# Substitutions in a Three-Helix Minibinder Against a NIPSNAP Domain

The target is a NIPSNAP domain-containing protein from Staphylococcaceae.

Target sequence: MRVELTKFRVKPGKSERVDEWFEYMHNHMDDVLLGLEGEKMYVETIFRERFDNREYLYWYSVQDDDNPEAIEDAYIDQKHIDFMNECIDKTFRPDDMEAEVMMMPEKVRDVMK

Starting binder sequence: QEKVSRENQLMALPLIKKLIKRNPRKAKILFEFYQIDVPESDEALEKLFEEGEKFVERVDEEAKNQ

Modelled complex:
């Protein structure tokens, strides 16, 4: 079981466009979930933080260890790339946050297969 | 579509290196987002990651001296 947490910064003035991005995902959730199933991605969650007059997005994921695909075979929805290009500040250094403790009850792990 | 500067591309490479085996979809998204062509050989890919690591090290070292 792998967890990932990546931090991004939103471009100034793009808060409402981020709202539209999240609305797009809510409206296309069946397609989103189908893509996650193919990758054995069990959970993906995007958090938004407002701090010190800027906005940040945190991309959290929980994925199976046993089924990594090659990068050239990975599927990408171009609409999500388009939203990222409009909303995410490329001048902010993106970083992966280290997971220190993953607390997953065995009952939950047993359904993640 | 704005063009991504080489400096911003290099800045992202240490993160992409961490992700390429752990989350290939996220790594591919970031390669496309930062407009970084994915090298076809493992040797070229490793050299690209080394370039990114050296760039970030240089930036961090310069910041300590300010």
């Amino acid at each position: 079981m792998r967890v990932e947490l990546t931090k991004f910064r939103v471009k100034p003035g793009k808060s409402e466009r981020v709202d539209e991005w999240f609305e797009y995902m809510h409206n296309h959730m069946d397609d989103v979930l189908l893509g996650l199933e193919g990758e054995k991605m069990y959970v993906e969650t995007i958090f938004r933080e407002r701090f010190d007059n800027r906005e940040y997005l945190y991309w959290y994921s929980v994925q199976d260890d046993d089924n990594p695909e090659a990068i050239e075979d990975a599927y990408i929805d171009q609409k999500h790339i388009d939203f990222m290009n409009e909303c995410i500040d490329k001048t902010f250094r993106p970083d992966d946050m280290e997971a220190e403790v993953m607390m997953m009850p065995e009952k939950v792990r047993d359904v993640m297969k | 579509q704005e063009k991504v500067s080489r400096e911003n591309q290099l800045m992202a490479l240490p993160l992409i290196k961490k992700l390429i085996k752990r989350n290939p979809r996220k790594a591919k998204i970031l390669f496309e987002f930062y407009q970084i062509d994915v090298p076809e050989s493992d040797e070229a890919l490793e050299k690209l990651f080394e370039e990114g690591e050296k760039f970030v090290e240089r930036v961090d070292e310069e910041a300590k001296n300010q």

Every structure, contact and binding effect described here was predicted by computer; none was measured in a laboratory.

## 1. K26->M and F33->L

The first variant changed two residues on helix 2 of the binder, K26->M and F33->L. It was expected to be a stronger binder than the starting design, and both substitutions were carried into the working design. K26 had made a hydrogen bond to the target's T6 and lain against W59; M26 gave up the bond but stayed against W59. L33 kept all the neighbors of F33, namely M84, N85, I88 and K90 on the target. A likely reason is that both new side chains are nonpolar and suit the largely greasy surfaces they touch, but the pair was tested together, so neither can take the credit alone.

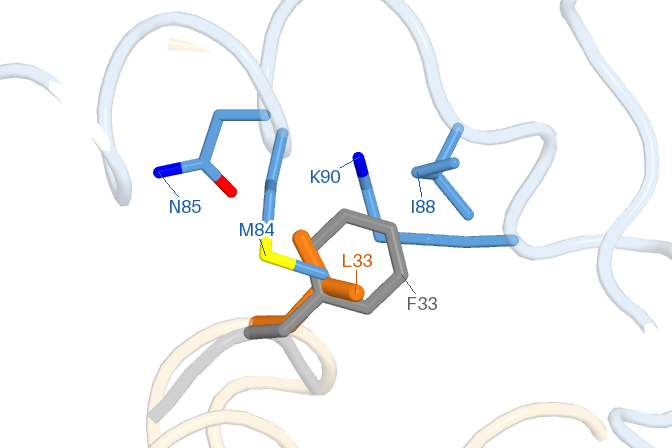
Binder substitution F33->L, with the old side chain in gray, the new one in orange and target residues M84, N85, I88 and K90 in blue. These views use one predicted model apiece and draw its polar contacts as dashes; the description keeps to bonds found in a majority of the models.

## 2. A12->L and N23->L

This variant placed leucine at two sites, A12->L on helix 1 and N23->L in the loop between helices 1 and 2. Its computed binding went down sharply, and the working design was unchanged. L12 still touched the target's P94, as A12 had. N23 had sat lightly among E39, M41, Q63 and N67, a mostly polar group, whereas L23 lay against E4. Elsewhere, the binder's M11 lost its contacts with T91 and F92. A greasy leucine beside the charged E4 is a poor match and may have contributed, though the larger side chain at position 12 could equally be to blame.

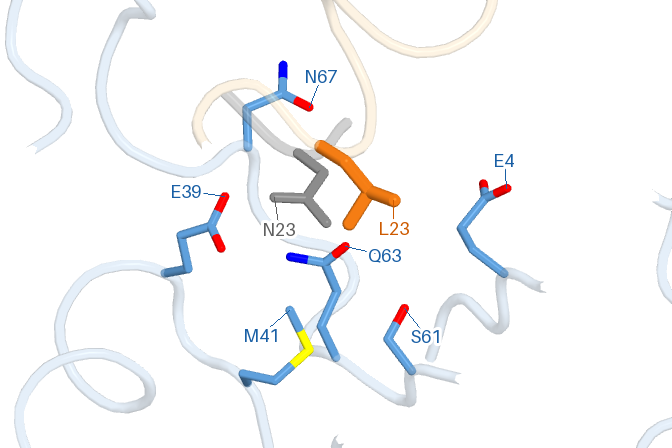
Binder substitution N23->L, shown with target residues E4, E39, M41, S61, Q63 and N67.

## 3. L33->Q

Here a single substitution, L33->Q, put a polar side chain on helix 2. The variant underperformed the working design in silico. L33 had rested against M84, N85, I88 and K90 of the target. Q33 kept only N85 from that group, while its side chain gained a hydrogen bond to the backbone of I81. The new bond apparently did not repay the lost nonpolar contact, a reasonable inference because glutamine is much less greasy than leucine. The working design kept L33.

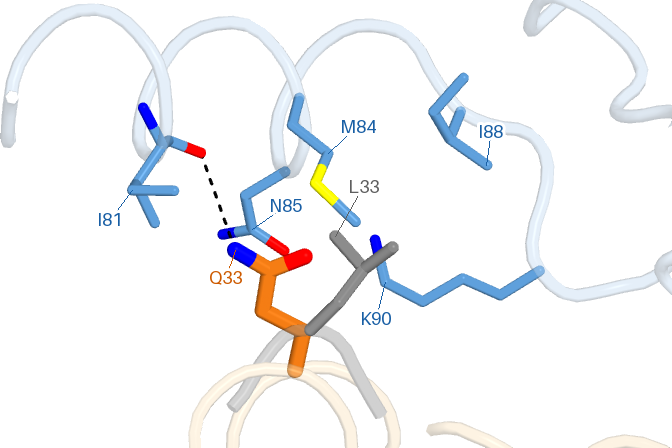
Binder substitution L33->Q, shown with target residues I81, M84, N85, I88 and K90.

## 4. A27->V and V56->I

Two modest enlargements were combined: A27->V on helix 2 and V56->I on helix 3. The predicted effect was negative, and neither was kept. A27 had only grazed the target's I71, and V27 settled against it more fully. I56 touched R93, just as V56 had. Both sites therefore held or improved their own contacts, while the binder's A12 lost P94 and F31 lost I71. The added bulk may have disturbed the fit nearby, but the contacts do not show which substitution was responsible.

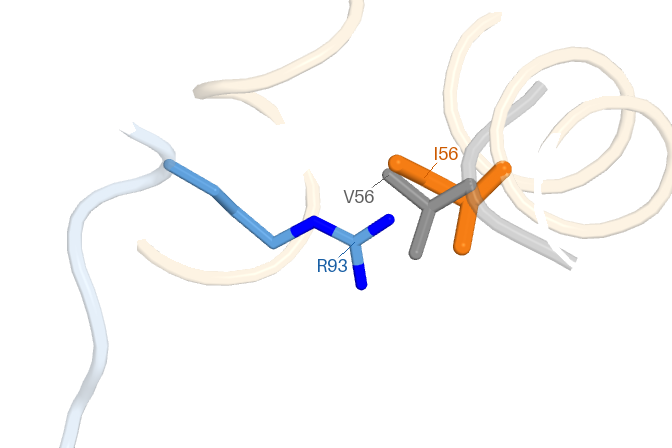
Binder substitution V56->I, shown with target residue R93.

## 5. R22->L and D60->E

This variant paired R22->L, near the end of helix 1, with D60->E on helix 3. It was expected to be a weaker binder, so the working design stood. R22 had formed a salt bridge with the target's E4, despite having the like-charged R2 close by. L22 touched E4 but could not pair with its charge, although the backbone at position 22 still hydrogen-bonded to R2. E60 preserved the salt bridge that D60 had made with R93. Loss of the charge pair at E4 is the more visible cost, though the paired test leaves some doubt.

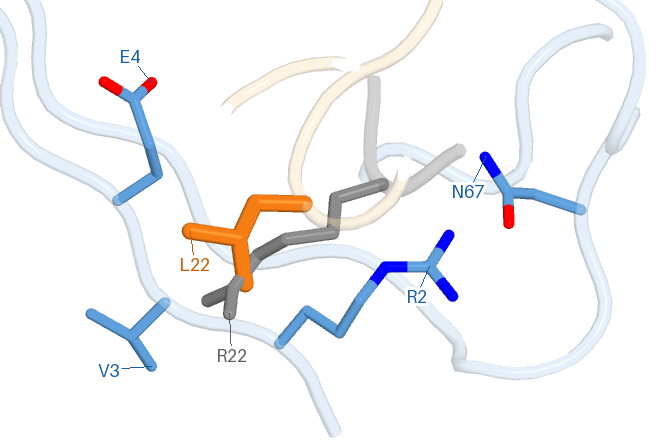
Binder substitution R22->L, shown with target residues R2, V3, E4 and N67.

## 6. E32->T

The sixth variant replaced one charged residue on helix 2 with a small polar one, E32->T. Computed binding stayed about level, and the working design was retained. E32 had sat at the fringe of the interface, lightly touching the target's I76 and I81. T32 was just as peripheral and reached only I81. With so little contact before or after, a small effect is unsurprising.

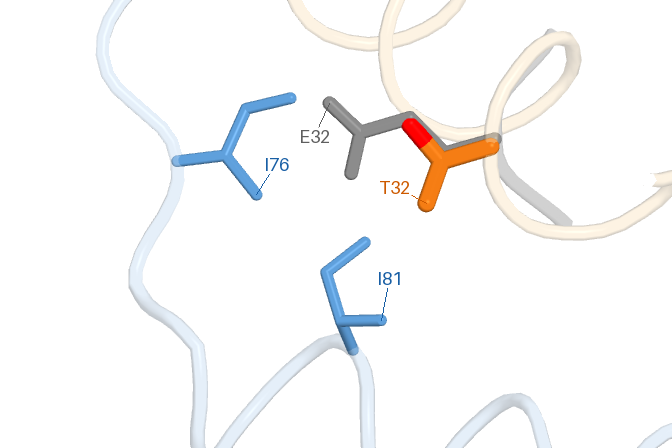
Binder substitution E32->T, shown with target residues I76 and I81.

## 7. V56->A

In this variant, V56->A trimmed a side chain on helix 3. No clear change in binding was predicted, and V56 stayed. The valine had rested against the target's R93; the smaller alanine made only marginal contact with it. The binder's M11 also lost T91 and F92, while L15 gained D95. The outcome suggests that the nonpolar contact between V56 and R93 contributed little by itself.

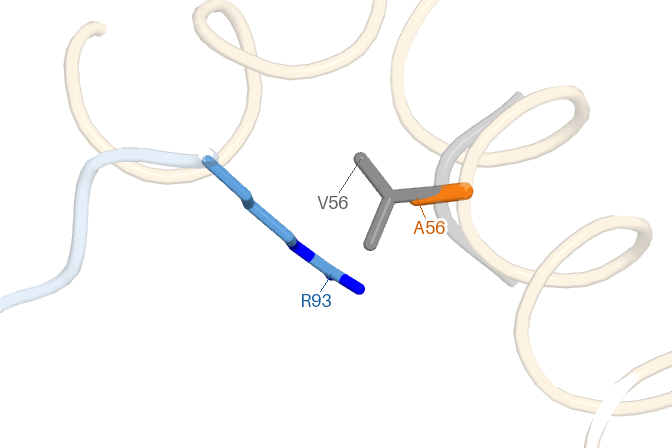
Binder substitution V56->A, shown with target residue R93.

## 8. L15->F

At the middle of helix 1, L15->F introduced a larger, aromatic side chain. This variant was expected to hurt binding badly, and it was set aside. L15 had lain against T6, P94 and D96 of the target; F15 touched those three and D95 as well. More contact at the site did not mean better predicted binding. Phenylalanine is bulkier than leucine and cannot pair with the acidic D95 and D96, so crowding beside these charges is a plausible explanation. The binder's M11 also lost its contacts with T91 and F92.

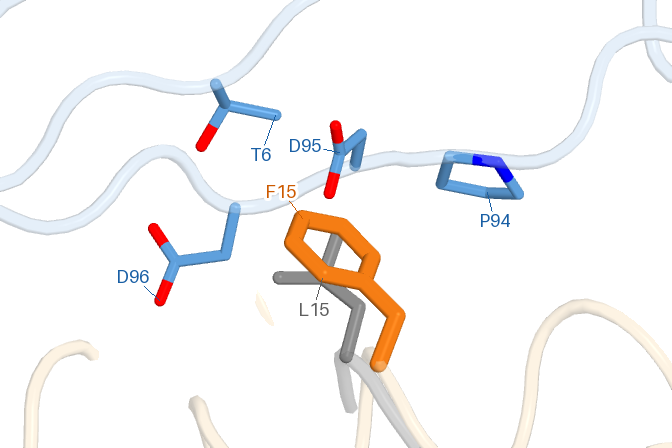
Binder substitution L15->F, shown with target residues T6, P94, D95 and D96.

## 9. K21->R and P24->Y

The next variant changed both sides of the turn between helices 1 and 2, with K21->R and P24->Y. It underperformed in silico, leaving the working design as it was. The backbone at K21 had hydrogen-bonded to the target's N67; with R21 that bond was gone, and the side chain only skimmed R2. Y24 kept the contact P24 had made with I71 and added E72. Meanwhile the binder's K28 lost its contact with I71 and its side chain's hydrogen bond to the backbone of A74. The larger tyrosine may have displaced K28, but the two substitutions were not separated.

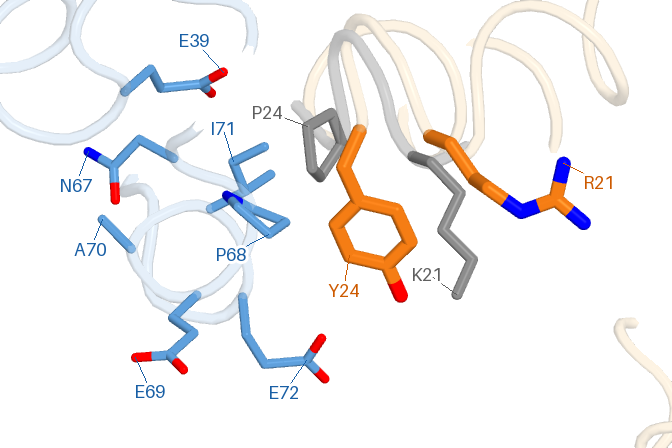
Binder substitutions K21->R and P24->Y, shown with target residues E39, N67, P68, E69, A70, I71 and E72.

## 10. M11->Y and R22->Y

Two tyrosines were introduced on helix 1, M11->Y and R22->Y. Computed binding went down, and both were dropped. M11 had touched T91, F92 and R93 on the target, while Y11 kept only R93. Y22 lay against R2 and D65, and its backbone still hydrogen-bonded to N67, but the salt bridge between R22 and E4 was lost. Since tyrosine carries no positive charge, it could not replace that pairing. How much of the decline came from position 11 cannot be told from this variant.

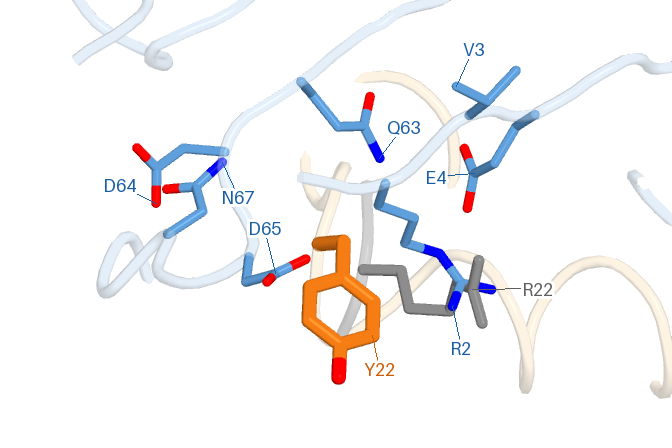
Binder substitution R22->Y, shown with target residues R2, V3, E4, Q63, D64, D65 and N67.

## 11. D60->Y

This variant made one substitution on helix 3, D60->Y. It was expected to be a weaker binder than the working design, which kept D60. The aspartate had formed a salt bridge with the target's R93, whereas Y60 held no steady contact with the target at all. The simplest reading is that an uncharged tyrosine could not stand in for the acid opposite arginine. The binder's M11 also lost T91 and F92.

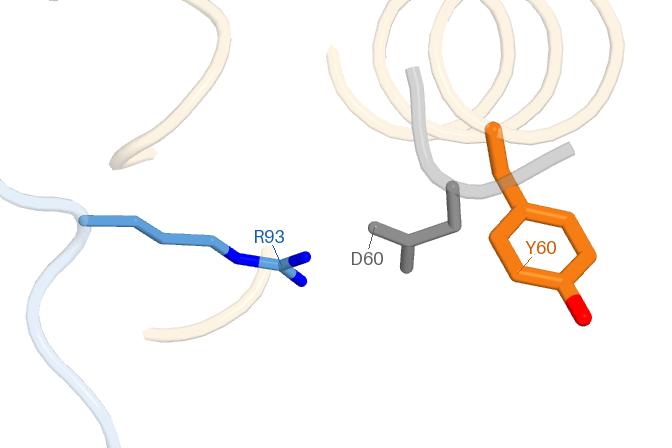
Binder substitution D60->Y, shown with target residue R93.

## 12. R22->E and I29->G

A charge reversal on helix 1, R22->E, was joined to the removal of a side chain on helix 2, I29->G. The predicted effect was negative, and the working design did not change. R22 had paired with the target's E4, but E22 sat near both E4 and D96, acids of its own charge. I29 had rested against I76, I81 and M84, while G29 retained only faint contact with I76 and M84. Like-charge repulsion and a lost nonpolar contact could each explain the decline, and this variant cannot apportion it.

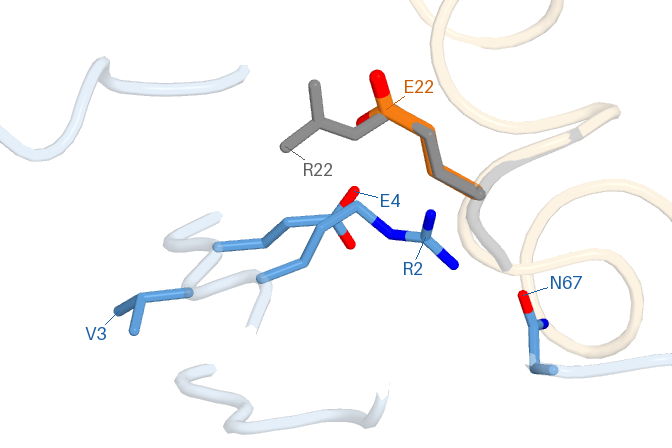
Binder substitution R22->E, shown with target residues R2, V3, E4 and N67.

## 13. L33->V

Position 33 on helix 2 was revisited with L33->V, a smaller but still greasy residue. The variant underperformed the working design, and L33 remained. V33 kept M84 and K90 on the target but lost N85 and I88. Its shorter side chain probably filled the site less completely than leucine. The nearby E32 gained contact with I81, which evidently did not make up the difference.

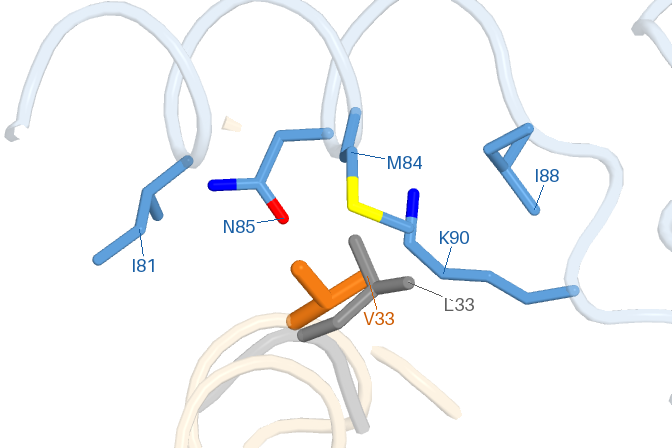
Binder substitution L33->V, shown with target residues I81, M84, N85, I88 and K90.

## 14. M11->Q and K47->A

This variant combined M11->Q on helix 1 with K47->A on helix 3. Predicted binding was essentially unchanged, and neither substitution was adopted. M11 had touched T91, F92 and R93 of the target. Q11 stayed against R93, and its side chain hydrogen-bonded to the backbone of K90 and T91. Position 47 had no steady target contact in either form. The new polar bonds may have offset the lost nonpolar contact at position 11.

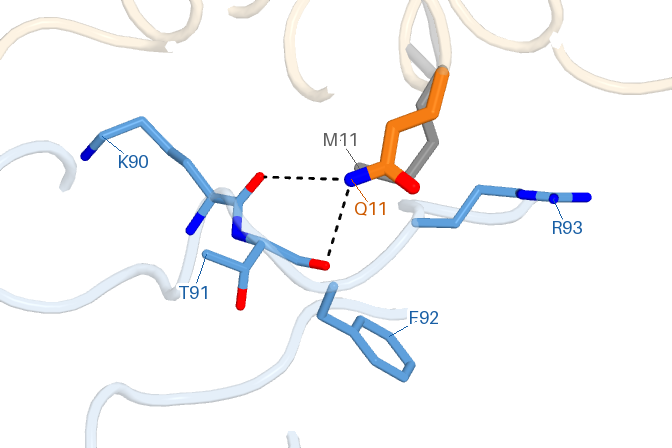
Binder substitution M11->Q, shown with target residues K90, T91, F92 and R93.

## 15. L15->A

Position 15 on helix 1 was tested again, this time with the much smaller alanine, L15->A. The variant outperformed the working design in silico, and the substitution was carried forward. L15 had touched T6, P94 and D96 on the target; A15 touched P94 and D95. Around it, the side chain of K18 gained a hydrogen bond to the backbone of D96, and L19 came to rest against D96. The smaller residue may have relieved crowding and left room for these neighbors. The backbone hydrogen bonds from K21 and R22 to N67 were lost, while K21 gained one to R2.

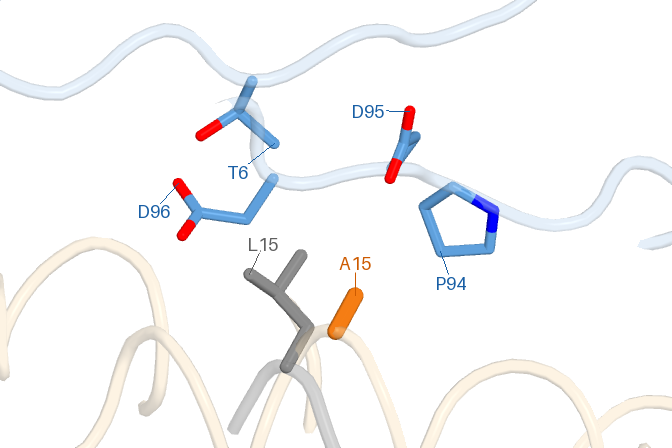
Binder substitution L15->A, shown with target residues T6, P94, D95 and D96.

## 16. N8->Y and I29->T

With A15 now in the working design, the next variant joined N8->Y on helix 1 to I29->T on helix 2. It was expected to be a much weaker binder, and neither substitution was kept. N8 had touched K90 and T91 on the target, while I29 had lain against I76, I81 and M84. Neither new side chain was placed reliably in the model, so its contacts cannot be described. Polar threonine suits that nonpolar group less well than isoleucine, which may be part of the cause.

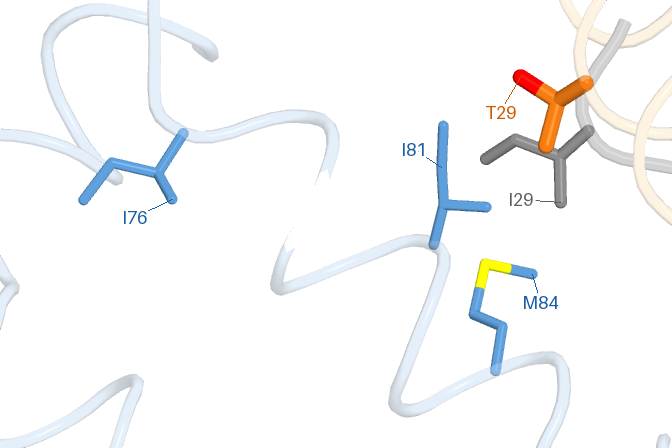
Binder substitution I29->T, shown with target residues I76, I81 and M84.

## 17. I20->V and D37->E

Two conservative substitutions came next, I20->V on helix 1 and D37->E in the loop between helices 2 and 3. Computed binding was about the same, and the working design was left alone. I20 had no steady contact with the target, whereas V20 touched I71. Position 37 made no steady contact before or after. The contact gained at I71 brought no clear predicted benefit.

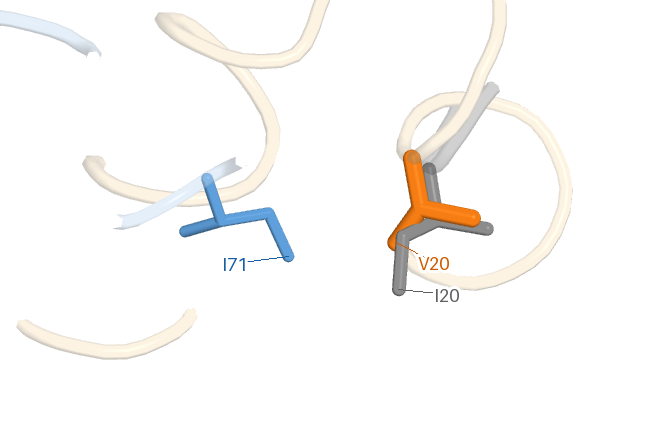
Binder substitution I20->V, shown with target residue I71.

## 18. F55->Y

This variant added a hydroxyl group on helix 3 through F55->Y. It neither gained nor lost appreciably in predicted binding, and F55 was retained. Neither side chain steadily touched the target, which fits the small effect. The binder's R22 no longer lay against R2, a shift that the substitution's own contacts do not explain.

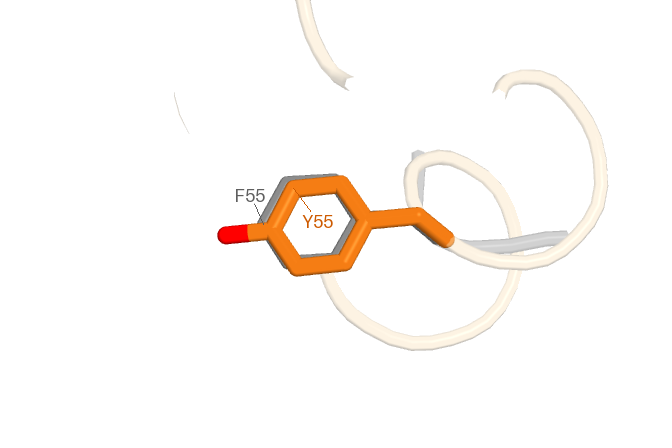
Binder substitution F55->Y, with no target residue close enough to be drawn.

## 19. N8->Y and M11->Q

The last variant brought together two substitutions on helix 1 seen earlier with other partners, N8->Y and M11->Q. Its predicted binding was on a par with the working design, which therefore stood. Y8 touched K90 and T91 on the target, exactly as N8 had. M11 had touched T91, F92 and R93; Q11 kept R93 and added a hydrogen bond to it. That polar bond may have compensated for the contacts lost.

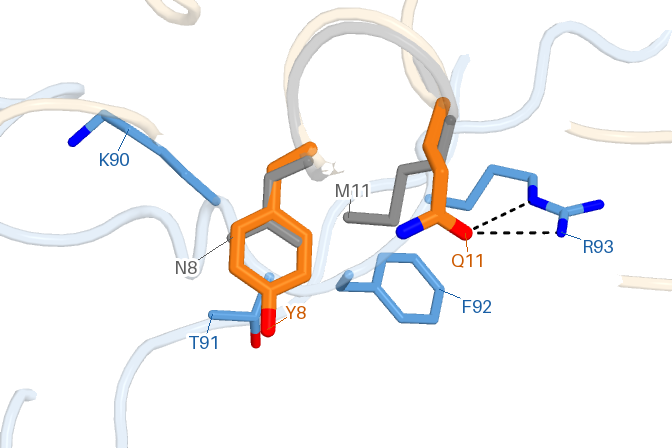
Binder substitutions N8->Y and M11->Q, shown with target residues K90, T91, F92 and R93.

## The best design

The best design overall was the variant from trial 15, which carried K26->M, F33->L and L15->A. It was predicted to bind far more strongly than the starting design.

Final binder sequence: QEKVSRENQLMALPAIKKLIKRNPRMAKILFELYQIDVPESDEALEKLFEEGEKFVERVDEEAKNQ

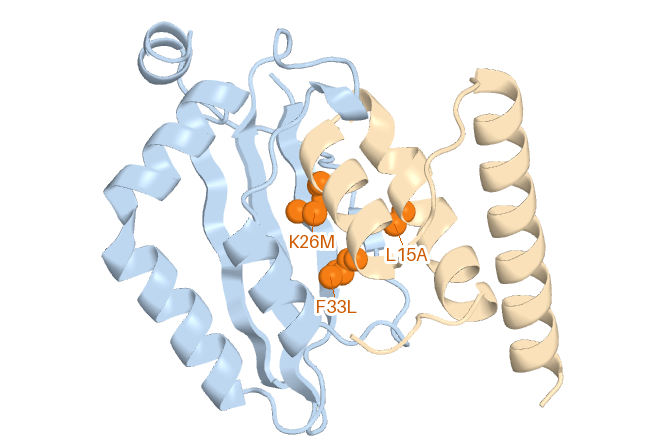
The whole final complex, with the target in pale blue, the binder in pale orange and the side chains that differ from the start as orange spheres.

## What this target wants from a binder

The predictions favor a greasy helix 2 against the target's nonpolar patch. Position 33 gave the clearest lesson: leucine was preferred to both glutamine and valine, each tested alone. Leucine also arrived in place of phenylalanine in a successful pair, though that comparison was shared with K26->M. Methionine at position 26, beside W59, is favored with the same reservation. Isoleucine at position 29 suits I76, I81 and M84; glycine and threonine appeared only in weaker pairs, so their individual costs remain uncertain.

On helix 1, the predictions favor a small residue at position 15, near P94 and D95. Alanine outperformed leucine, and phenylalanine was much worse, so bulk is best avoided there. Leucine at positions 12 and 23 came with a large predicted loss, but only as a pair.

Charge matters at the edges. An acid at position 60 is favored opposite the target's R93: tyrosine alone was worse, while glutamate kept the salt bridge but was tested only beside R22->L. An arginine at position 22 can pair with E4, and leucine, tyrosine and glutamate there all belonged to weaker variants, each with a second substitution.

Other positions appear more forgiving. E32->T, V56->A and F55->Y changed little on their own, and M11->Q was tolerated in two different pairs. Across the series, gaining a contact was no guarantee of stronger predicted binding; the size and polarity of the side chain had to suit its surroundings.